# Substitutions in a nanobody against a Nocardia fibronectin type-III domain-containing protein

A loop tryptophan marks the site studied here, alongside strands bearing aromatic, aliphatic and charged side chains. The target is a fibronectin type-III domain-containing protein from Nocardia, possibly a single domain of it, and the binder is a nanobody. All structures and binding effects, however plausible, are computed rather than measured.

Target sequence: MSCRAGLGGTAALRVAIEFSAAAPRSLVVSWSPDTVSGAHCKKLEYARIFLVALGTEPQRIYLDIVDRHPATSLQLSEALTAGEYAIEIDAYGSASWGDGRLDARGRSTSFTVV

Starting nanobody: QVQLQESGGGLVQAGGSLRLSCTTSGFTDGGGSMSWFRQAPGEEREFVGAIGRSGKAVDYADSVKGRFTISRDNAKNTFYLQMNSLKTEDTAVYYCARPGSSPDLLSSTVWGQGTQVTVSS

Backbone model:
């Protein structure tokens, strides 16, 4: 579900991450609407998942596409360079099928890869 | 163990069409996203497109958008790449992969063995 306050713009998502204690590069990402009072809400149908490298040369790297549940599991490669990262979610409603018009976006808290 | 097997490659004339299949097995979670990549000689693997678990969400590289179509049949554990209006530049080994679209960053990525597509002028 995507909610917008007033006219225009991309709706906000809450993005949560949870790392496995047993597998430190394994995490679950989940996302949900960040609703605003008086907003119009639409069902979100799918999402693109990005890894964002934080720093002086920030990069946004496309990881996966998810279209059944507002959550997915990721296993980050040991080849991933040490540094600070976040997960960013671009989410889309049914009107965006094949069009790619962004309906909602959110970013997780940052985390360190060692 | 998850296994992926591509089929349907071959020789085709420019402007022609070809349909690739990827049969999947060993999924314990009912399958996730699937993707197609391709690799020409001397080049890195290139993302072609991806499809979500349900088959509704699809993403394409700009170089193939409008010419290629990805679909899946979850009952048959198979997903497809329909290639139309083929160009000589589409000549490559085509790979299916799980998960999604960034194999270097996800340690769980599984690759098929590849199927050769050759487009002659």
């Amino acid at each position: 579900m995507s909610c917008r306050a007033g006219l225009g713009g991309t709706a906000a998502l809450r993005v949560a991450i949870e790392f496995s204690a047993a597998a430190p590069r394994s995490l679950v990402v989940s996302w949900s609407p960040d609703t605003v009072s008086g907003a119009h809400c639409k069902k979100l149908e799918y999402a693109r998942i990005f890894l964002v490298a934080l720093g002086t040369e920030p990069q946004r790297i496309y990881l996966d596409i998810v279209d059944r549940h507002p959550a997915t599991s990721l296993q980050l490669s040991e080849a991933l360079t040490a540094g600070e990262y976040a997960i960013e979610i671009d989410a889309y409603g049914s009107a965006s099928w094949g069009d790619g018009r962004l309906d909602a976006r959110g970013r997780s808290t940052s985390f360190t890869v060692v | 163990q998850v296994q992926l097997q591509e089929s349907g490659g071959g020789l085709v004339q420019a402007g022609g069409s070809l349909r690739l299949s990827c049969t999947t097995s060993g999924f314990t979670d009912g399958g996730g996203s699937m993707s197609w990549f391709r690799q020409a000689p001397g080049e890195e693997r290139e993302f072609v497109g991806a499809i979500g678990r349900s088959g509704k969400a699809v993403d394409y590289a700009d170089s193939v958008k409008g010419r290629f179509t990805i679909s899946r049949d979850n009952a048959k554990n198979t997903f497809y790449l329909q290639m139309n209006s083929l160009k000589t530049e589409d000549t490559a080994v085509y790979y299916c992969a799980r998960p999604g679209s960034s194999p270097d960053l996800l340690s769980s990525t599984v690759w098929g063995q590849g199927t050769q597509v050759t487009v002659s002028s």

Numbering is sequential along each chain, not by an antibody scheme. Each mutant is built on, and compared with, the working design, meaning the best so far.

## Mutant 1

The mutant with valine in place of Ala57 and glycine in place of Ser108 is predicted to bind far more weakly than the starting design. Originally, Ala57 in CDR2 nestles against target Tyr46, Ile65 and Trp97, while Ser108 in CDR3 meets target Gln75. No reliable complex emerges, and the two effects cannot be separated.

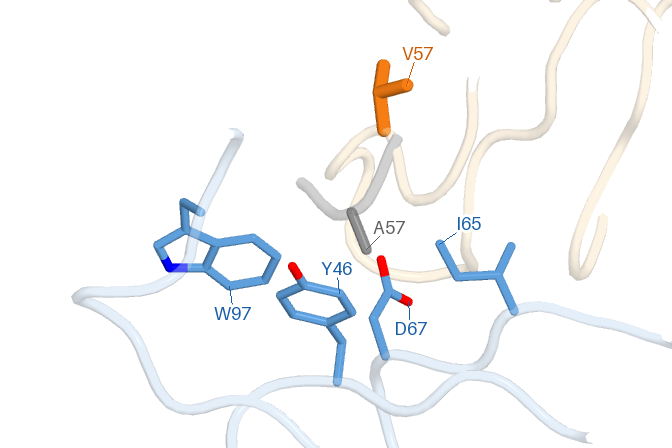
Valine (orange) in place of Ala57 (gray), overlaid on the earlier pose, with target Tyr46, Ile65 and Trp97 (blue). The close-ups each come from a single predicted structure, whose polar contacts are dashed; the description keeps to bonds found in a majority of the models.

## Mutant 2

With methionine in place of Pro99, the nanobody likely ranks above the working design in predicted binding. The CDR3 proline only grazes target Asp64, whereas methionine lies against Tyr62 and Asp64. Binder Gly100 gains backbone hydrogen bonds to target Leu63 and Gln75, as Ser101 and Ser102 give up bonds to the target backbone. A longer side chain and a freer main chain may let the loop pair differently. The substitution is carried forward.

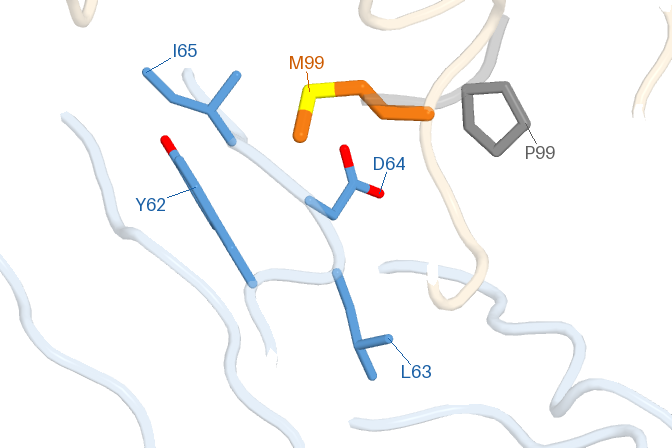
Methionine in place of Pro99, with target Tyr62, Leu63 and Asp64.

## Mutant 3

For binding, phenylalanine in place of Ser54 with tryptophan in place of Asp59 is predicted to be strongly detrimental. These CDR2 changes remove the serine's side-chain hydrogen bond to target Asp67, plus the aspartate's salt bridge to target Arg48 and hydrogen bond to Tyr62. Both rings find packing partners, but the pose shifts, suggesting that bulk replaces these polar pairings poorly.

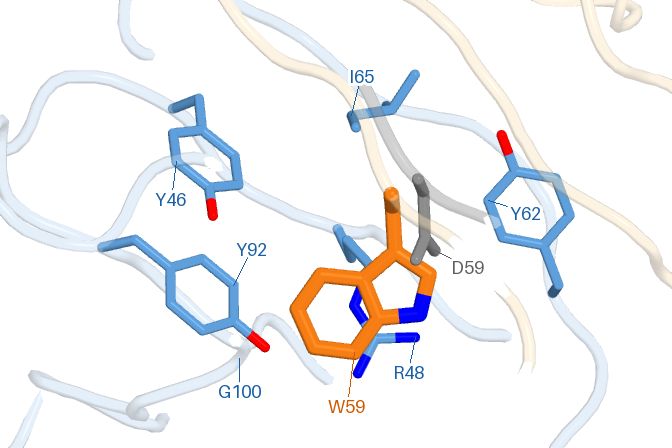
Tryptophan in place of Asp59, with target Arg48, Tyr62 and Ile65.

## Mutant 4

The mutant with histidine in place of Gly52 and arginine in place of Lys56 is expected to bind far more weakly than the working design. In CDR2, Gly52 skims target Ile65 and Asp67, and Lys56 rests on target Trp97. Crowding is possible, but the mutant cannot be placed with confidence.

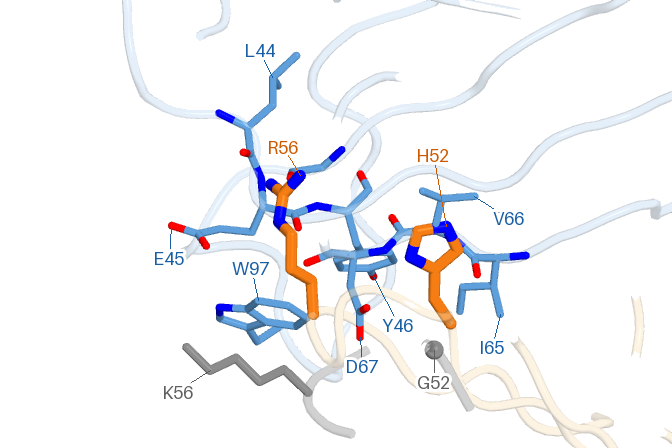
Histidine in place of Gly52 and arginine in place of Lys56, overlaid on the earlier pose, with target Ile65, Asp67 and Trp97.

## Mutant 5

With tryptophan in place of Gly100 and histidine in place of Ser101, predicted binding falls below that of the working design. Tryptophan leans on target Leu63 but loses glycine's backbone bonds to Leu63 and Gln75, while histidine makes only glancing contact. Lacking a side chain may be what lets glycine approach the target backbone.

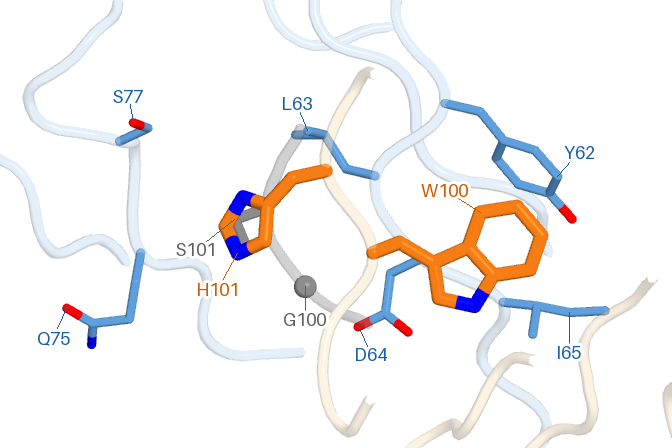
Tryptophan in place of Gly100 and histidine in place of Ser101, with target Leu63 and Gln75 and the earlier binder superimposed.

## Mutant 6

As far as binding goes, asparagine in place of Asp59 with arginine in place of Ser101 is modelled as highly detrimental. A neutral amide cannot reproduce the salt bridge to target Arg48, and arginine adds bulk where serine brushes target Leu63 and Gln75. Without a dependable pose, either remains a possible cause.

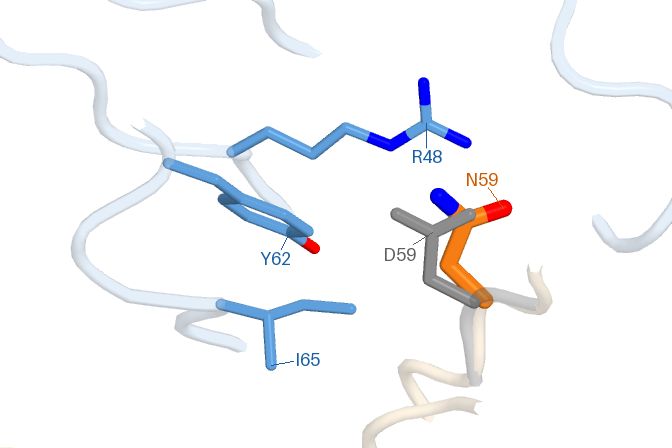
Asparagine in place of Asp59, overlaid on the earlier pose, with target Arg48 and Tyr62.

## Mutant 7

The mutant carrying only histidine in place of Gly52 is predicted to bind far more weakly than the working design. The nanobody adopts a different pose, with histidine against target Trp97. The space beside target Ile65 and Asp67 appears too tight for a ring, which could also account for mutant 4.

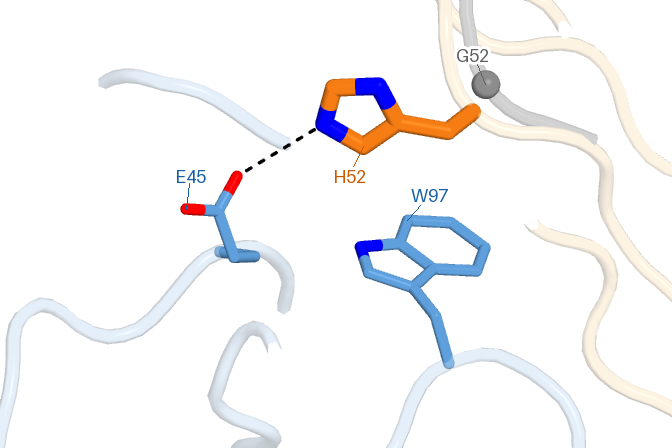
Histidine in place of Gly52, with target Glu45 and Trp97 and the earlier binder superimposed.

## Mutant 8

With leucine in place of Lys56, the nanobody is expected to rank below the working design as a binder. Leucine still touches target Trp97, but the backbone bond to Asp67 disappears. CDR3 also rearranges: Ser101 and Ser102 engage target Tyr62, while Met99 leaves it and Gly100 releases target Gln75. Hydrophobic contact with the tryptophan seems insufficient by itself.

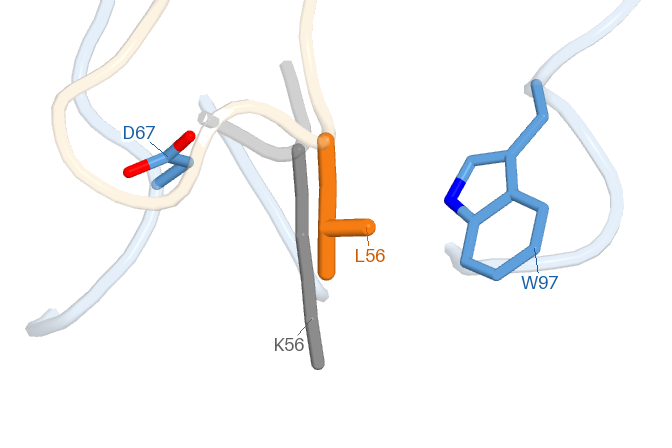
Leucine in place of Lys56, with target Asp67 and Trp97.

## Mutant 9

For binding, histidine in place of Arg53 with tyrosine in place of Gly100 is computed to be detrimental. In CDR2, histidine exchanges a like-charge encounter with target Arg68 for a hydrogen bond. Tyrosine, however, forfeits the backbone bonds to target Leu63 and Gln75. That loss, shared with mutant 5, plausibly dominates, although neither mutant isolates it.

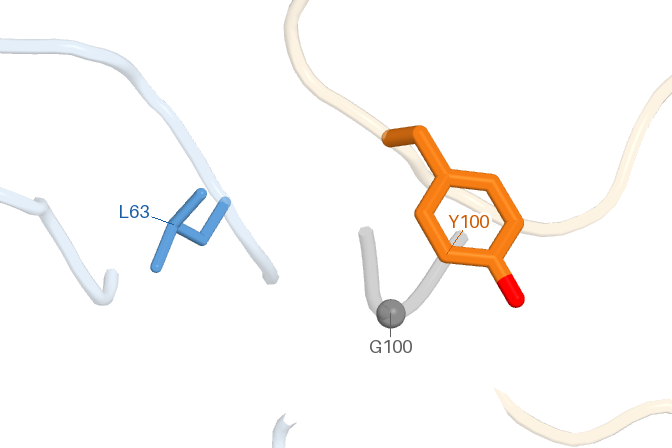
Tyrosine in place of Gly100, with target Leu63 and the earlier binder superimposed.

## Mutant 10

The mutant with tyrosine in place of Val58 and isoleucine in place of Leu106 is expected to bind much more weakly than the working design. Val58 in CDR2 hardly reaches target Ile65, and Leu106 in CDR3 has no persistent target partner. These sparse contacts do not explain why the mutant lacks a credible pose.

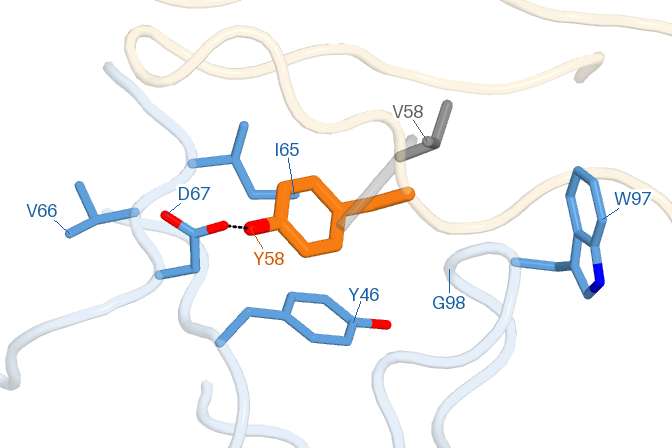
Tyrosine in place of Val58, with target Tyr46, Ile65 and Trp97.

## Mutant 11

With valine in place of Ala57 as the sole substitution, predicted binding ranks far below that of the working design. Alanine fits among target Tyr46, Ile65, Asp67 and Trp97, its backbone bonded to Asp67. Valine yields no convincing complex, suggesting that this niche cannot take two more methyl groups. This would suffice to explain mutant 1.

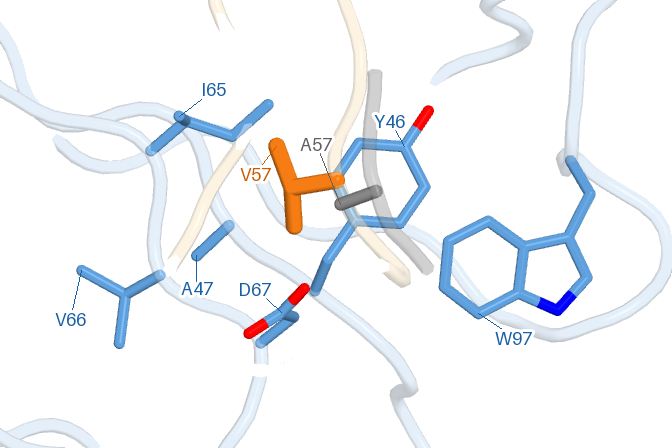
Valine in place of Ala57, overlaid on the earlier pose, with target Tyr46, Ile65, Asp67 and Trp97.

## Mutant 12

In terms of binding, phenylalanine in place of Asp29 with arginine in place of Lys56 is predicted to be detrimental. Arginine preserves the contacts with target Asp67 and Trp97 and adds a salt bridge to Glu45. Position 29 in CDR1 has no lasting target contact in either form, so the interface leaves the decline unexplained.

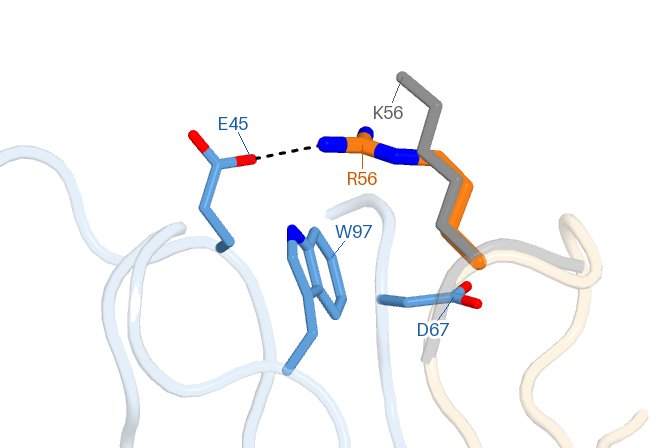
Arginine in place of Lys56, with target Glu45, Asp67 and Trp97.

## Mutant 13

The mutant with valine in place of Ser101 is predicted to bind more weakly than the working design. Where serine makes little contact, valine settles against target Tyr62 and Leu63 and pairs with the latter's backbone. Binder Ser102 and Asp104 also gain contacts, but Met99 loses target Tyr62 and Asp64, and binder Ser33 its bond to target Ile65. The rearrangement apparently costs more than it returns.

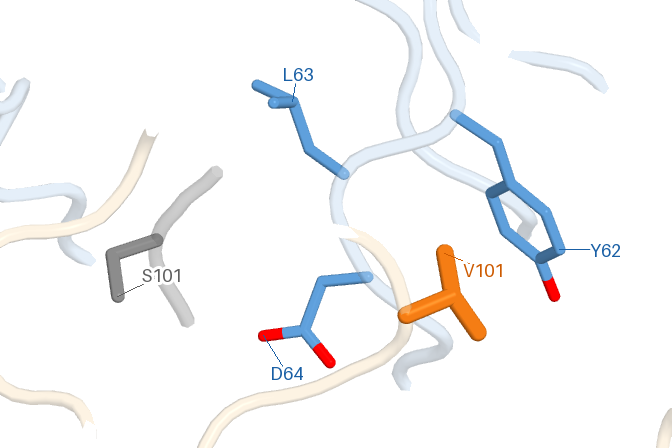
Valine in place of Ser101, with target Tyr62, Leu63 and Asp64 and the earlier binder superimposed.

## Mutant 14

With valine in place of Ser101 and proline in place of Leu105, the nanobody ranks above the working design in modelled binding. Valine now lies against target Gln75, binder Met99 reaches target Ile65, and binder Asp104 meets target Ala79. Neither leucine nor proline holds a steady target contact, yet proline is the only difference from mutant 13. It may restrain CDR3 in a shape that suits the valine. Both substitutions are kept.

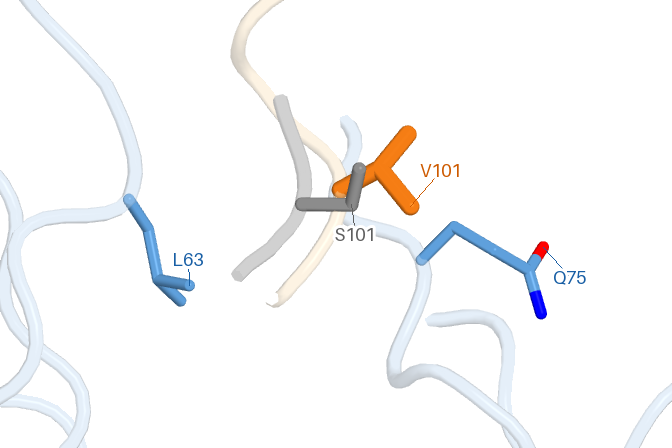
Valine in place of Ser101, with target Leu63 and Gln75.

## Mutant 15

As far as binding goes, tyrosine in place of Ala57 with glutamate in place of Gly100 is expected to be severely detrimental. No trustworthy pose remains. Larger side chains could disrupt either alanine's close fit against target Tyr46, Ile65 and Asp67 or glycine's backbone pairing.

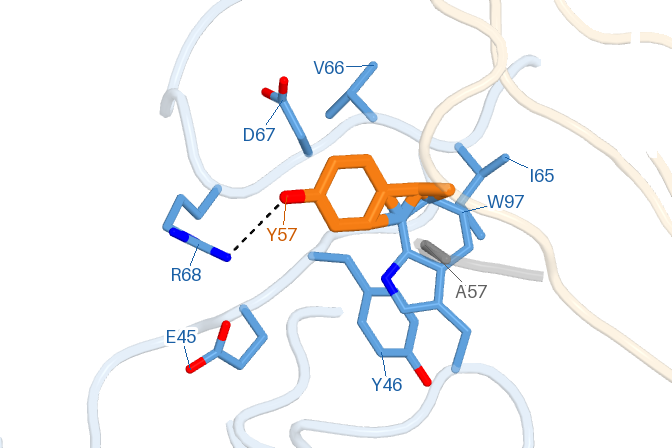
Tyrosine in place of Ala57, with target Tyr46, Ile65 and Asp67.

## Mutant 16

The mutant with serine in place of Gly52 and alanine in place of Ser102 is predicted to bind more strongly than the working design. Serine, much smaller than histidine, turns glycine's marginal contacts into packing against target Ile65 and a hydrogen bond to Asp67. Alanine keeps the backbone bond to target Gln75 and trades a hydrogen bond to Ser77 for contact with Leu76, Ser77 and Leu80, a largely nonpolar patch suited to a methyl group. Binder Arg53 also withdraws from the like-charged target Arg68. Both substitutions are carried forward, their separate shares unknown.

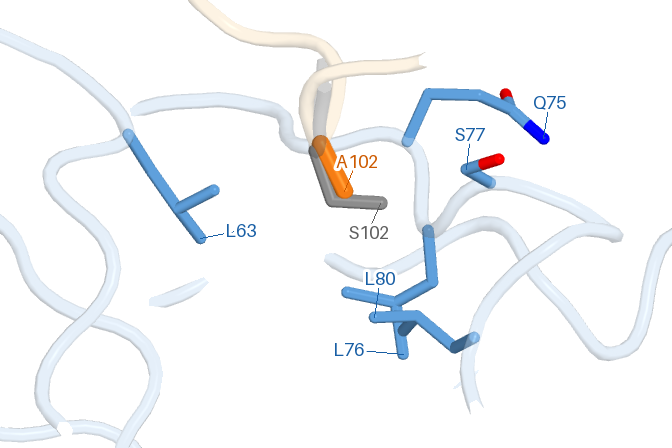
Alanine in place of Ser102, with target Gln75, Leu76, Ser77 and Leu80.

## Mutant 17

With isoleucine in place of Val101 and alanine in place of Asp104, the nanobody likely ranks alongside the working design in predicted binding. Isoleucine meets target Gln75 as valine does, and removing the aspartate sacrifices only faint contacts. Binder Ala102 and Pro103 gain backbone bonds to target Ser77 but lose target Leu76 and Ile61, respectively, perhaps an even trade. Neither substitution is kept.

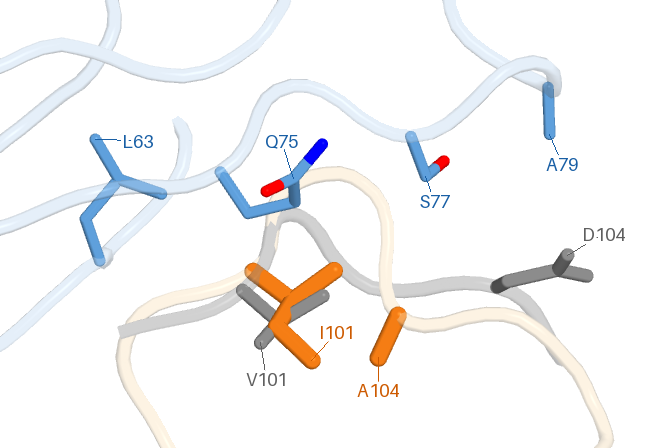
Isoleucine in place of Val101 and alanine in place of Asp104, with target Gln75, Ser77 and Ala79.

## What the target wants from a binder

Mutant 16 is the best design overall, with predicted binding far above the start. It carries Ser52, Met99, Val101, Ala102 and Pro105.

Final nanobody: QVQLQESGGGLVQAGGSLRLSCTTSGFTDGGGSMSWFRQAPGEEREFVGAISRSGKAVDYADSVKGRFTISRDNAKNTFYLQMNSLKTEDTAVYYCARMGVAPDPLSSTVWGQGTQVTVSS

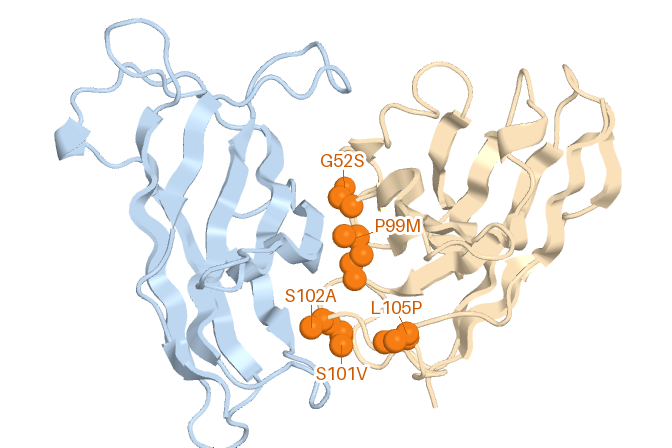
The final complex, with the target pale blue, the binder pale orange and the substituted side chains as orange spheres.

In CDR2, the predictions favor small residues and matched polar groups: alanine at 57 against target Tyr46, Ile65 and Trp97, serines at 52 and 54 bonding to target Asp67, and aspartate at 59 facing target Arg48 and Tyr62. Lysine is preferred to leucine at 56. In CDR1, Ser33 adds hydrogen bonds to target Asp64 and Ile65.

In CDR3, they favor a flexible methionine at 99 across target Tyr62, Leu63 and Asp64, glycine at 100 for backbone pairing with target Leu63 and Gln75, and alanine at 102 beside target Leu76 and Leu80. Valine at 101 is favored with proline at 105, but not alone.

The predictions argue most directly against valine at 57 and histidine at 52. Paired substitutions also caution against enlarging binder Gly100 or removing the charge of Asp59.